# Refining a nanobody against a sarcosine oxidase gamma subunit

The starting design is a nanobody (VHH) that uses all three CDR loops and part of its framework to sit against a Jannaschia protein of the sarcosine oxidase gamma subunit family. Every structure and binding outcome here is computed, not measured.

Target sequence: MSEITRVTDLGMITLRGDLATLSGAVEAATGCDAPDTRMMTASGDFRCLWMSPDELLVTCRRDDASELARRLSAALSDGFATVAEVTDARAVFDVSGPHRAAALAKLMPVDFAALAEAEVRRTRLAQVAAACWDEGDRYRVVCFRSVQDYVEAALRNAARGPFPAAFRA

Starting nanobody: QVQLVETGGGLVQPGGSLKLSCAASGSTSGIYAMGWYRQAPGKQRELVATMMIDGYISSEDSVKGRFTISRDNAKNTVYLQMNSLKPEDTAVYYCNAVKLTEYGTEYWGQGTQVTVSS

Structure prediction before any mutation:
């Protein structure tokens, strides 16, 4: 049975600017390597996600987010980068269970069978923008907080089946 | 580029009412949700109420029954009718819009102050 879980312990910092410059500061602060296009990197509890040609998202424990945002802001203060903690401006959901790929495929134009282990897809979820990536036993979905109830309802509806046999995980 | 302009803030006594307005201008095609956040001094910004372009509404539990979000489709304007105001509703209220672009884009207004005090 597929399960939808709201994630509330994740800290999030968005960085905009030149990706090489951003990645250097992120690596120094977290140990995450620079991600390739549409990929993520990880170090301990940290993830660094490629979100667009000029944007990275860094995730961490919620309690670490404010301090990490301050460190990144200081490291990038001499450039044209922007750093913002977005923990309370985003909503995060985990989609788990044996039909998780089939459930998400109802909503997102993503071939989950071909999704690479560290691949990040920032695209449409139903009528809204979202990002998703594989966390091993679940997919993680991030959206703007302003659409969180719409996204939660869509995910829970998609998780209830029926599921075509072709979407079995 | 989208610009959001809030109006309607002010000083009001407990139990009073205010109606906030947020007008979107510029490249508004593709906006799929608009709504309101608020931020009290020393607090984090929190979602208050939002409306999807299809009419789907959600709001924070603490304001349900007191605040009503509505929209004028012809004017790309959302409103927040705020009734039975309490001192804890004192905050800067920010309009927010999200637009469907290749990667999704979020816009913020400059905010309007609401002060509820006797």
């Amino acid at each position: 049975m597929s399960e939808i879980t709201r994630v509330t312990d994740l800290g999030m910092i968005t960085l905009r600017g030149d990706l090489a410059t951003l990645s250097g500061a992120v690596e120094a602060a977290t140990g995450c390597d620079a991600p390739d296009t549409r990929m993520m990197t990880a170090s301990g509890d940290f993830r660094c996600l490629w979100m667009s040609p000029d944007e990275l998202l860094v995730t961490c424990r919620r309690d670490d987010a404010s301090e990490l945002a301050r460190r990144l802001s200081a490291a990038l203060s001499d450039g044209f980068a922007t750093v913002a903690e977005v923990t309370d401006a985003r909503a995060v959901f985990d989609v788990s269970g044996p039909h998780r790929a089939a459930a998400l495929a109802k909503l997102m134009p993503v071939d989950f069978a071909a999704l690479a282990e560290a691949e990040v897809r920032r695209t449409r979820l139903a009528q809204v923008a979202a990002a998703c990536w594989d966390e091993g036993d679940r997919y993680r979905v991030v959206c703007f907080r302003s659409v969180q109830d719409y996204v939660e309802a869509a995910l829970r509806n998609a998780a209830r089946g029926p599921f075509p046999a072709a979407f079995r995980a | 580029q989208v610009q959001l302009v809030e109006t309607g803030g002010g000083l009001v006594q407990p139990g009073g009412s205010l109606k906030l307005s947020c007008a979107a201008s510029g490249s508004t095609s593709g906006i799929y949700a608009m709504g309101w956040y608020r931020q009290a001094p020393g607090k984090q910004r929190e979602l208050v109420a939002t409306m999807m372009i299809d009419g789907y509404i959600s709001s924070e539990d603490s304001v349900k029954g007191r605040f009503t979000i509505s929209r004028d489709n012809a004017k790309n304007t959302v409103y927040l009718q705020m009734n039975s105001l309490k001192p804890e509703d004192t905050a800067v209220y920010y309009c927010n819009a999200v637009k469907l672009t290749e990667y999704g884009t979020e816009y913020w207004g400059q905010g309007t102050q609401v002060t509820v005090s006797s």

Residues are numbered sequentially along each chain, not by an antibody scheme. Binder Y37, T50 and N96 hydrogen-bond to S146 in a target loop. Beside them, CDR2 lies against the target helix carrying D149 and Y150, while Y32 in CDR1 meets target V128, A129 and V147. CDR3 covers target F144 and reaches R90, R122 and a patch around W50.

Each step mutates the parent sequence, meaning the best design so far, and is compared with it.

## CDR2 and the target helix

Step 1 is M52I/Y56I. Binder M52 rests against target V128, V147 and Y150, and binder Y56 against D149 and Y150. For this binder, the pair is predicted to hinder binding, so it is dropped. I52 no longer reaches V128, and I56 loses D149. Isoleucine may be too short to cover this surface, although the two effects cannot be separated.

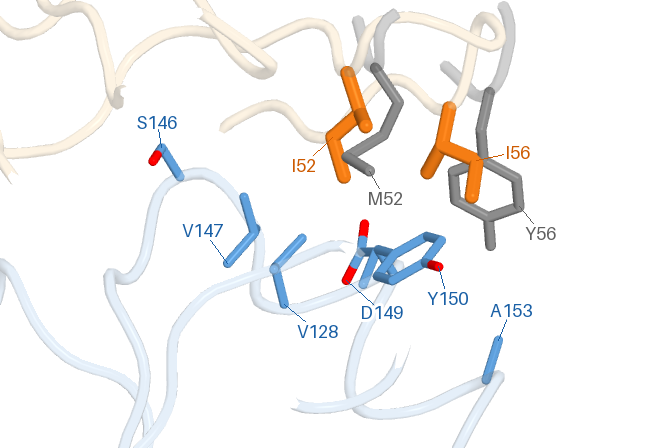
M52I/Y56I near target V128, V147, D149 and Y150, with old side chains gray, new ones orange and target residues blue. In every panel, a dashed line is a polar contact in that particular model; some don't hold up in repeat predictions, and the text doesn't count them.

## CDR3 and the target strands

Step 2, L100I, changes a CDR3 leucine that leans on target A129. Predicted affinity falls sharply relative to the parent sequence. The variant cannot be placed reliably on the target, so no contacts explain the loss. One possibility is that moving the side chain's branch next to the backbone disturbs the loop.

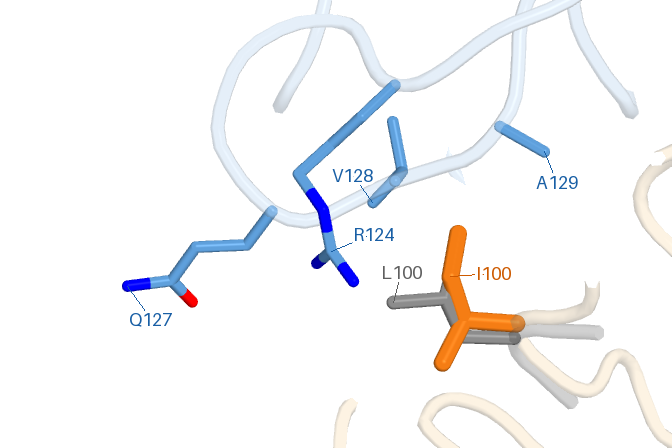
L100I beside target R124, Q127, V128 and A129.

Step 3, V98W, replaces the CDR3 valine lying against target F144. Our model estimates that it greatly diminishes binding, and no dependable binding arrangement emerges. Tryptophan can pair well with phenylalanine, but here its double ring probably needs more room than the interface offers.

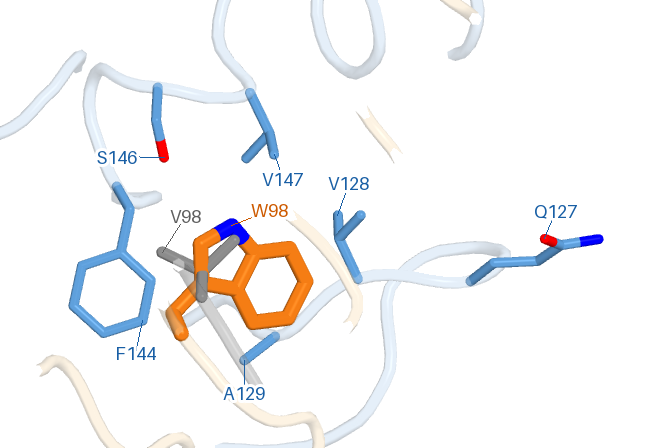
V98W with target A129, F144, S146 and V147.

Step 4 is G104A, at a CDR3 glycine that only grazes target R122, A129 and F144. The variant is predicted to bind less avidly than the parent sequence. Alanine makes the same faint contacts, which leaves the result unexplained. It may restrict the backbone while offering nothing in return.

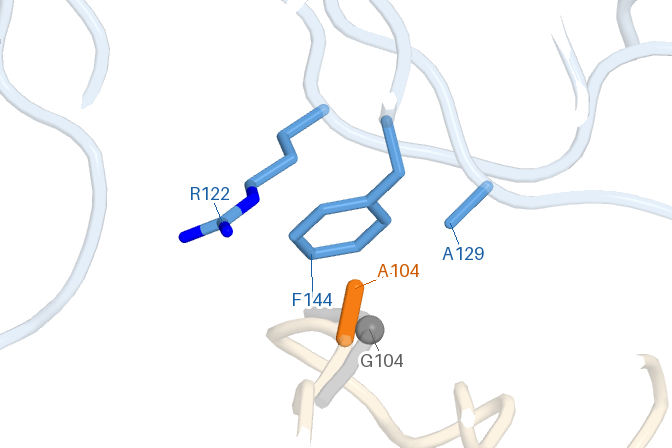
G104A near target R122, A129 and F144.

Step 5 tries G104H at the same lightly engaged glycine. The mutation is computed to hinder binding. Histidine lies against target R122, T123 and A129, and hydrogen-bonds to R122 through its own backbone and to the backbone of T123. Binder Y37 and Q44 pick up target A89 and E85, respectively, but binder Y103 stops packing against R122. Fitting the ring in may cost more than the added contacts return.

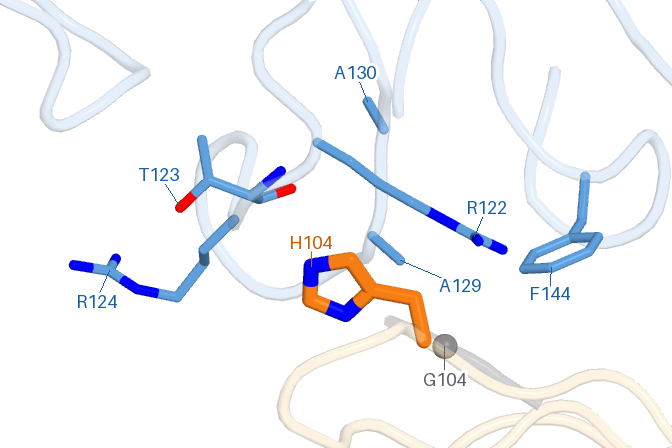
G104H among target R122, T123, R124, A129 and F144.

Step 6, G104K, puts a long, positively charged side chain where glycine skims target R122, A129 and F144. Modelled affinity drops far below that of the parent sequence, and the variant's placement is uncertain. With target R122 and R124 nearby, charge repulsion is plausible, as is crowding.

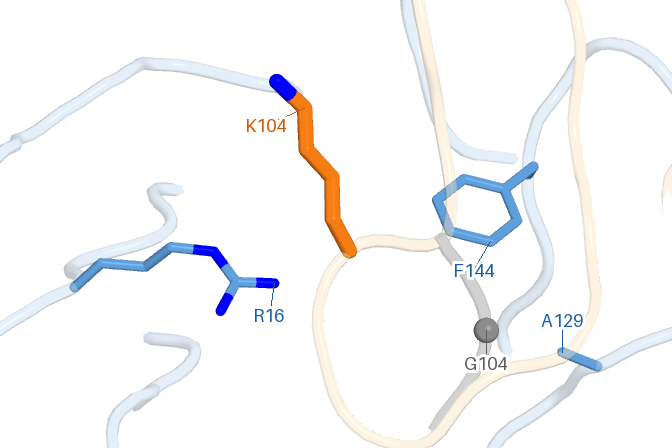
G104K laid onto the parent's pose, with target R16, A129 and F144.

Step 7, G104E, gives that same glycine position a long, negatively charged side chain. The model estimates greatly diminished binding and again finds no trustworthy pose. Since lysine and glutamate fare alike, charge alone cannot explain both results, and their length may be the shared problem.

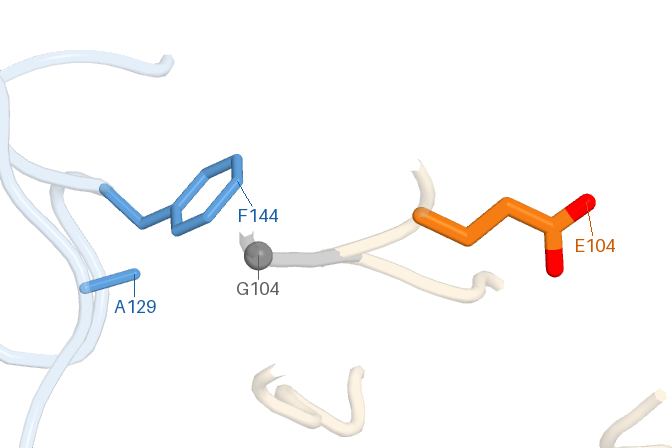
G104E laid onto the parent's pose, beside target A129 and F144.

Step 8 is V98S/E106Y. Both original CDR3 residues contact target F144, and E106 also forms a salt bridge with target R90. The variant is expected to bind far less avidly than the parent sequence, and it has no well-defined pose. Losing a nonpolar contact, a charge pair or both could be responsible.

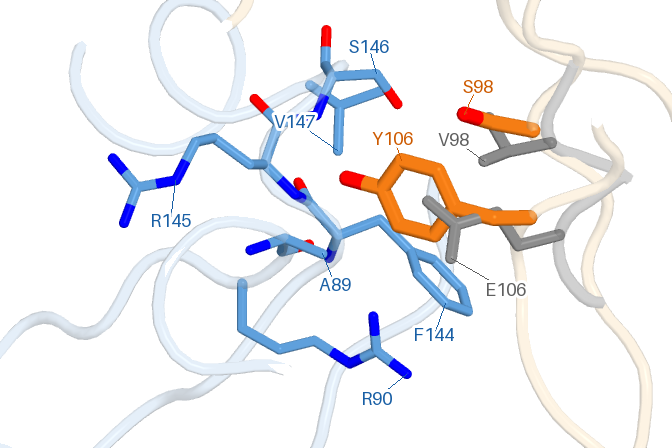
V98S/E106Y laid onto the parent's pose, near target R90, F144 and S146.

Step 9 is D54N/Y103E. Binder D54, in CDR2, brushes target Q127. Binder Y103 spreads over target W50, S52, P53 and R122, and its backbone hydrogen-bonds to R122. The pair is predicted to be roughly binding-neutral, so the starting design remains the parent sequence. N54 gains a hydrogen bond to Q127, while E103 keeps the backbone bond but loses the ring's packing. A gain may offset a loss, or neither may matter much.

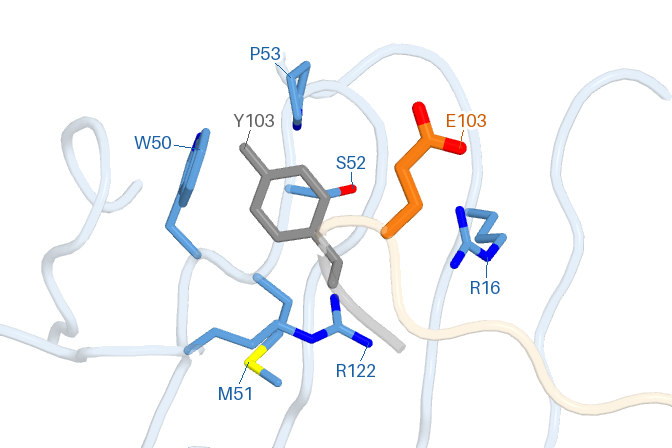
Y103E with target W50, S52, P53 and R122.

Step 10, G104D, places a short acidic side chain at the glycine bordering target R122, A129 and F144. Computed affinity increases, and this variant becomes the parent sequence. D104 settles against A129 and makes a backbone hydrogen bond to R122, while binder Y37 gains another hydrogen bond to target S146. Histidine also made the R122 bond, so that alone is unlikely to be the reason. Aspartate probably succeeds by bringing negative charge near the target's arginines on a shorter side chain than glutamate's.

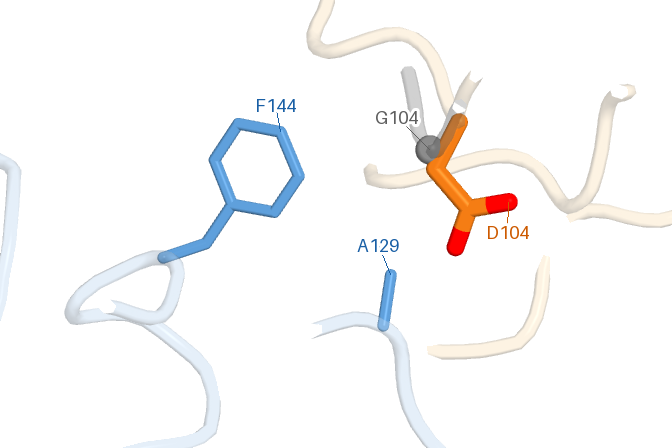
G104D beside target A129 and F144.

## Around the target's S146 loop

Step 11 is Y32M/V98L. Binder Y32 contacts target V128 and hydrogen-bonds to the backbone of A129, while binder V98 meets F144. Our model estimates a large loss of binding, and the pair is discarded. L98 still reaches F144, but M32 is left with only a glancing contact to target Q127. Binder Y37 and N96 each lose a hydrogen bond to target S146, suggesting that one or both mutations shift how the nanobody sits.

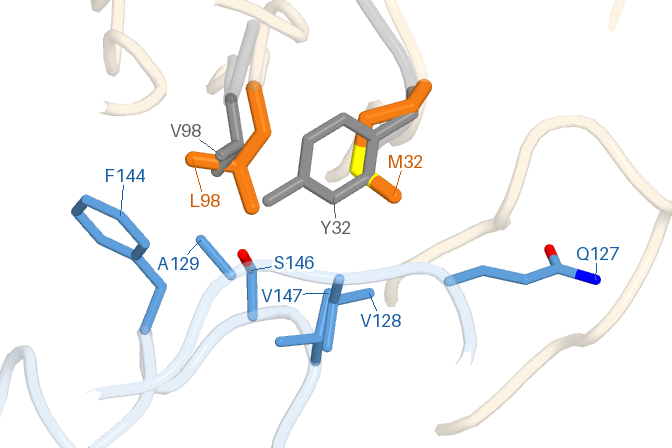
Y32M/V98L with target Q127, V128, A129, F144 and S146.

Step 12, T50P, alters a CDR2 threonine that presses against target S146 and hydrogen-bonds to its backbone. The variant is predicted to bind much less avidly than the parent sequence. Proline still touches S146 but cannot donate a hydrogen bond. Binder Y37 also loses a bond to S146, and binder Q44 and S58 lose their packing against target D88 and D149, respectively. The missing hydroxyl and a distorted binder strand could both contribute.

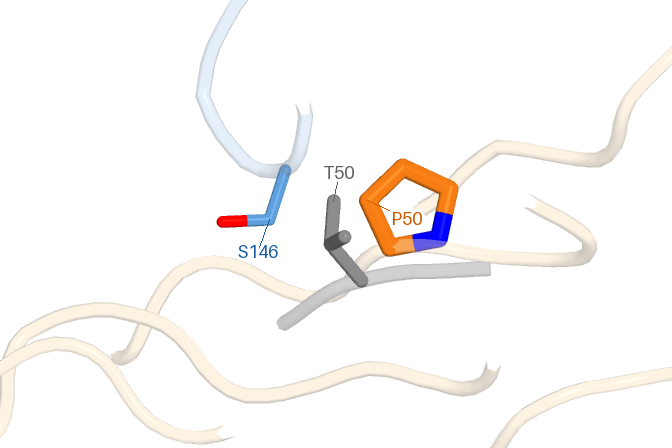
T50P next to target S146.

Step 13 is S58E/E106V. Binder S58, in CDR2, touches and hydrogen-bonds to target D149, while binder E106 pairs with R90 and lies against F144. Together the mutations are predicted to hinder binding severely, and no reliable complex emerges. E58 may be repelled by D149, and V106 cannot form a salt bridge. Step 8 also removed E106, but neither step isolates its contribution.

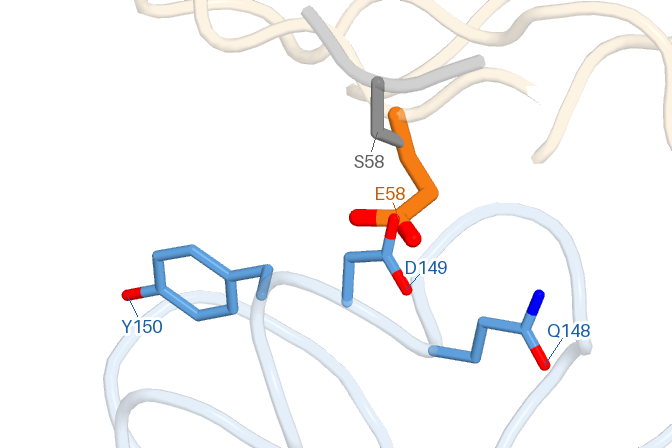
S58E laid onto the parent's pose, near target Q148, D149 and Y150.

## The helix face and target F144

Step 14 is Y56W/T101S. Binder Y56 lies on target D149 and Y150, whereas T101, in CDR3, has no consistent partner. The model estimates that the pair boosts binding, and both mutations join G104D in the parent sequence. W56 keeps the helix contacts and extends to target A153. S101 only brushes target R124, and binder Y103 loses its backbone bond to R122. Broader coverage of the helix is a plausible explanation, though neither mutation is tested alone.

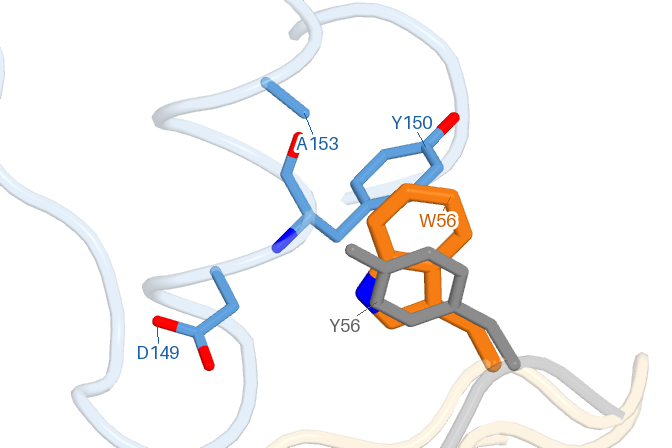
Y56W against target D149, Y150 and A153.

Step 15, V98I, adds one carbon to the valine facing target F144. Predicted affinity rises relative to the parent sequence, and the mutation is carried forward. I98 keeps the F144 contact. In the binder's framework, Q44 gains a hydrogen bond to target R62, and L47 comes against target S146. Isoleucine probably fills the space a little better while retaining valine's branch next to the backbone, which tryptophan, serine and leucine all lack.

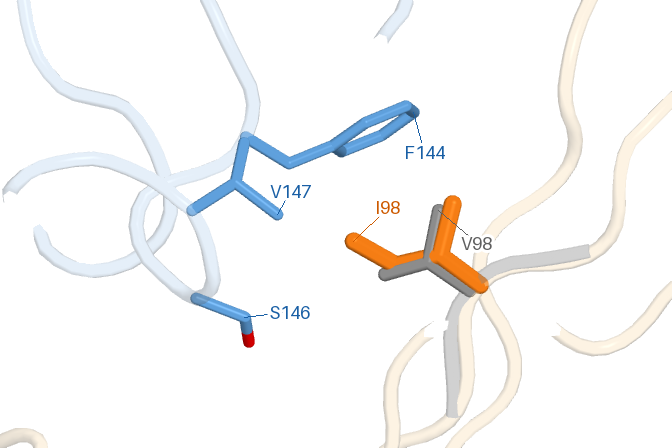
V98I with target F144, S146 and V147.

Step 16 is I98F/L100E. Binder I98 sits against target F144, and L100 now only skims target R124. The variant is expected to bind far less avidly than the parent sequence, and its position on the target is unresolved. Phenylalanine may crowd position 98, as tryptophan seemed to. Yet L100 was also sensitive to a much milder change, so either mutation could account for the loss.

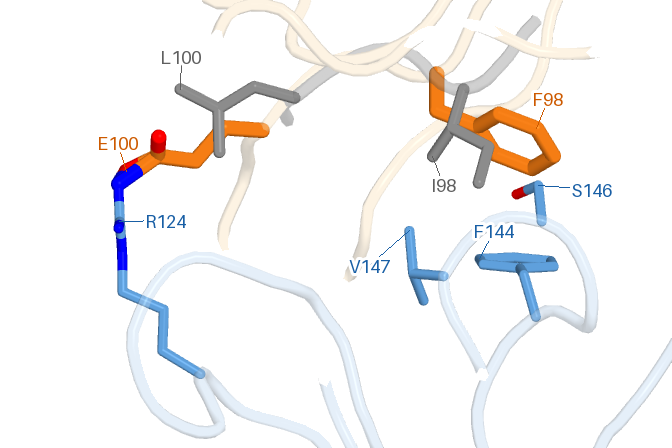
I98F/L100E near target R124, F144, S146 and V147.

## The edges of the interface

Step 17 is W56I/Y103N. Binder W56 covers target D149, Y150 and A153, and binder Y103 covers W50, S52, P53 and R122. The pair is modelled to hinder binding and is not kept. Of these partners, I56 retains only Y150 and N103 only R122. Framework contacts rearrange: binder Q44 trades target R62 for E85, Y37 gains A89 and R145, and L47 leaves S146. Binder D104 also loses its backbone bond to R122. Reduced aromatic coverage is a likely cause, consistent with step 1, which also put isoleucine at position 56.

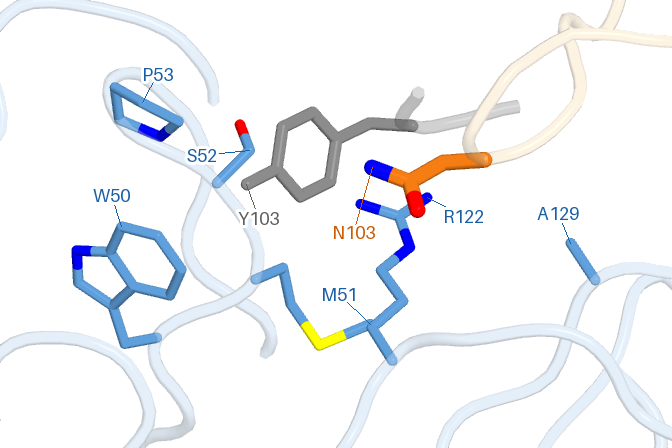
Y103N with target W50, S52, P53 and R122.

Step 18, D54E, lengthens the CDR2 aspartate that lightly meets target Q127. Computed affinity roughly matches that of the parent sequence, which is retained. E54 makes the same marginal contact, and binder M52 regains packing against target V147. Position 54 appears tolerant of conservative changes, in keeping with step 9.

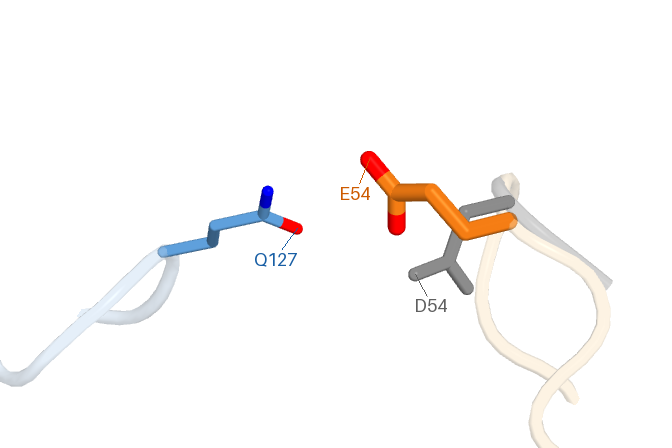
D54E beside target Q127.

## The whole interface

The best design overall carries Y56W/V98I/T101S/G104D. It is predicted to bind far better than the starting nanobody, and its interface is modelled with confidence. In this complex, binder D104 also forms a salt bridge with target R124, supporting the idea that its charge matters.

Final nanobody: QVQLVETGGGLVQPGGSLKLSCAASGSTSGIYAMGWYRQAPGKQRELVATMMIDGWISSEDSVKGRFTISRDNAKNTVYLQMNSLKPEDTAVYYCNAIKLSEYDTEYWGQGTQVTVSS

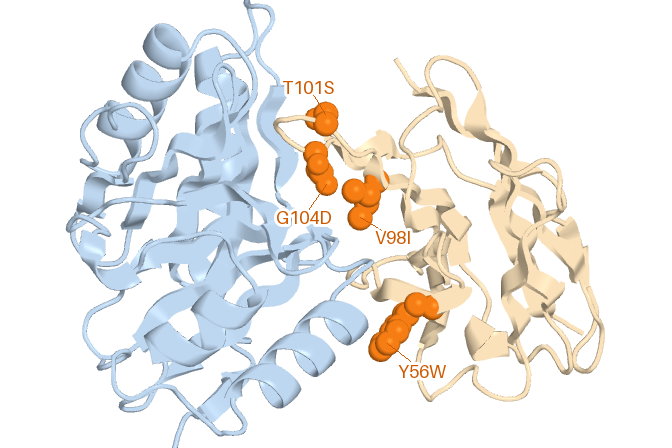
The final complex, with the target pale blue, the binder pale orange and the side chains of Y56W/V98I/T101S/G104D as orange spheres.

## What the target wants from a binder

The predictions favor hydrogen-bonding side chains around target S146, supplied by binder Y37, T50 and N96. Next to them, target F144 is best served by a compact, beta-branched hydrophobic residue at binder position 98, with isoleucine ahead of valine. Near target R122 and R124, the favored residue at binder position 104 is aspartate, both short and acidic. Alanine, histidine and especially lysine and glutamate fare worse than glycine there.

On the target helix, the predictions favor a broad aromatic at binder position 56 and a small hydrogen-bond donor at 58. They also support keeping binder Y32 against target V128 and binder E106 paired with target R90, although all four preferences rest on double mutations. Binder position 54 seems more permissive, and the need for a ring at 103 remains unsettled.

The changes to avoid, by these predictions, are proline at binder position 50, an aromatic ring at 98, a long charged side chain at 104 and probably an acid facing target D149. Binder L100 is best left alone: it makes little contact, yet even isoleucine in its place brings a large predicted loss of binding.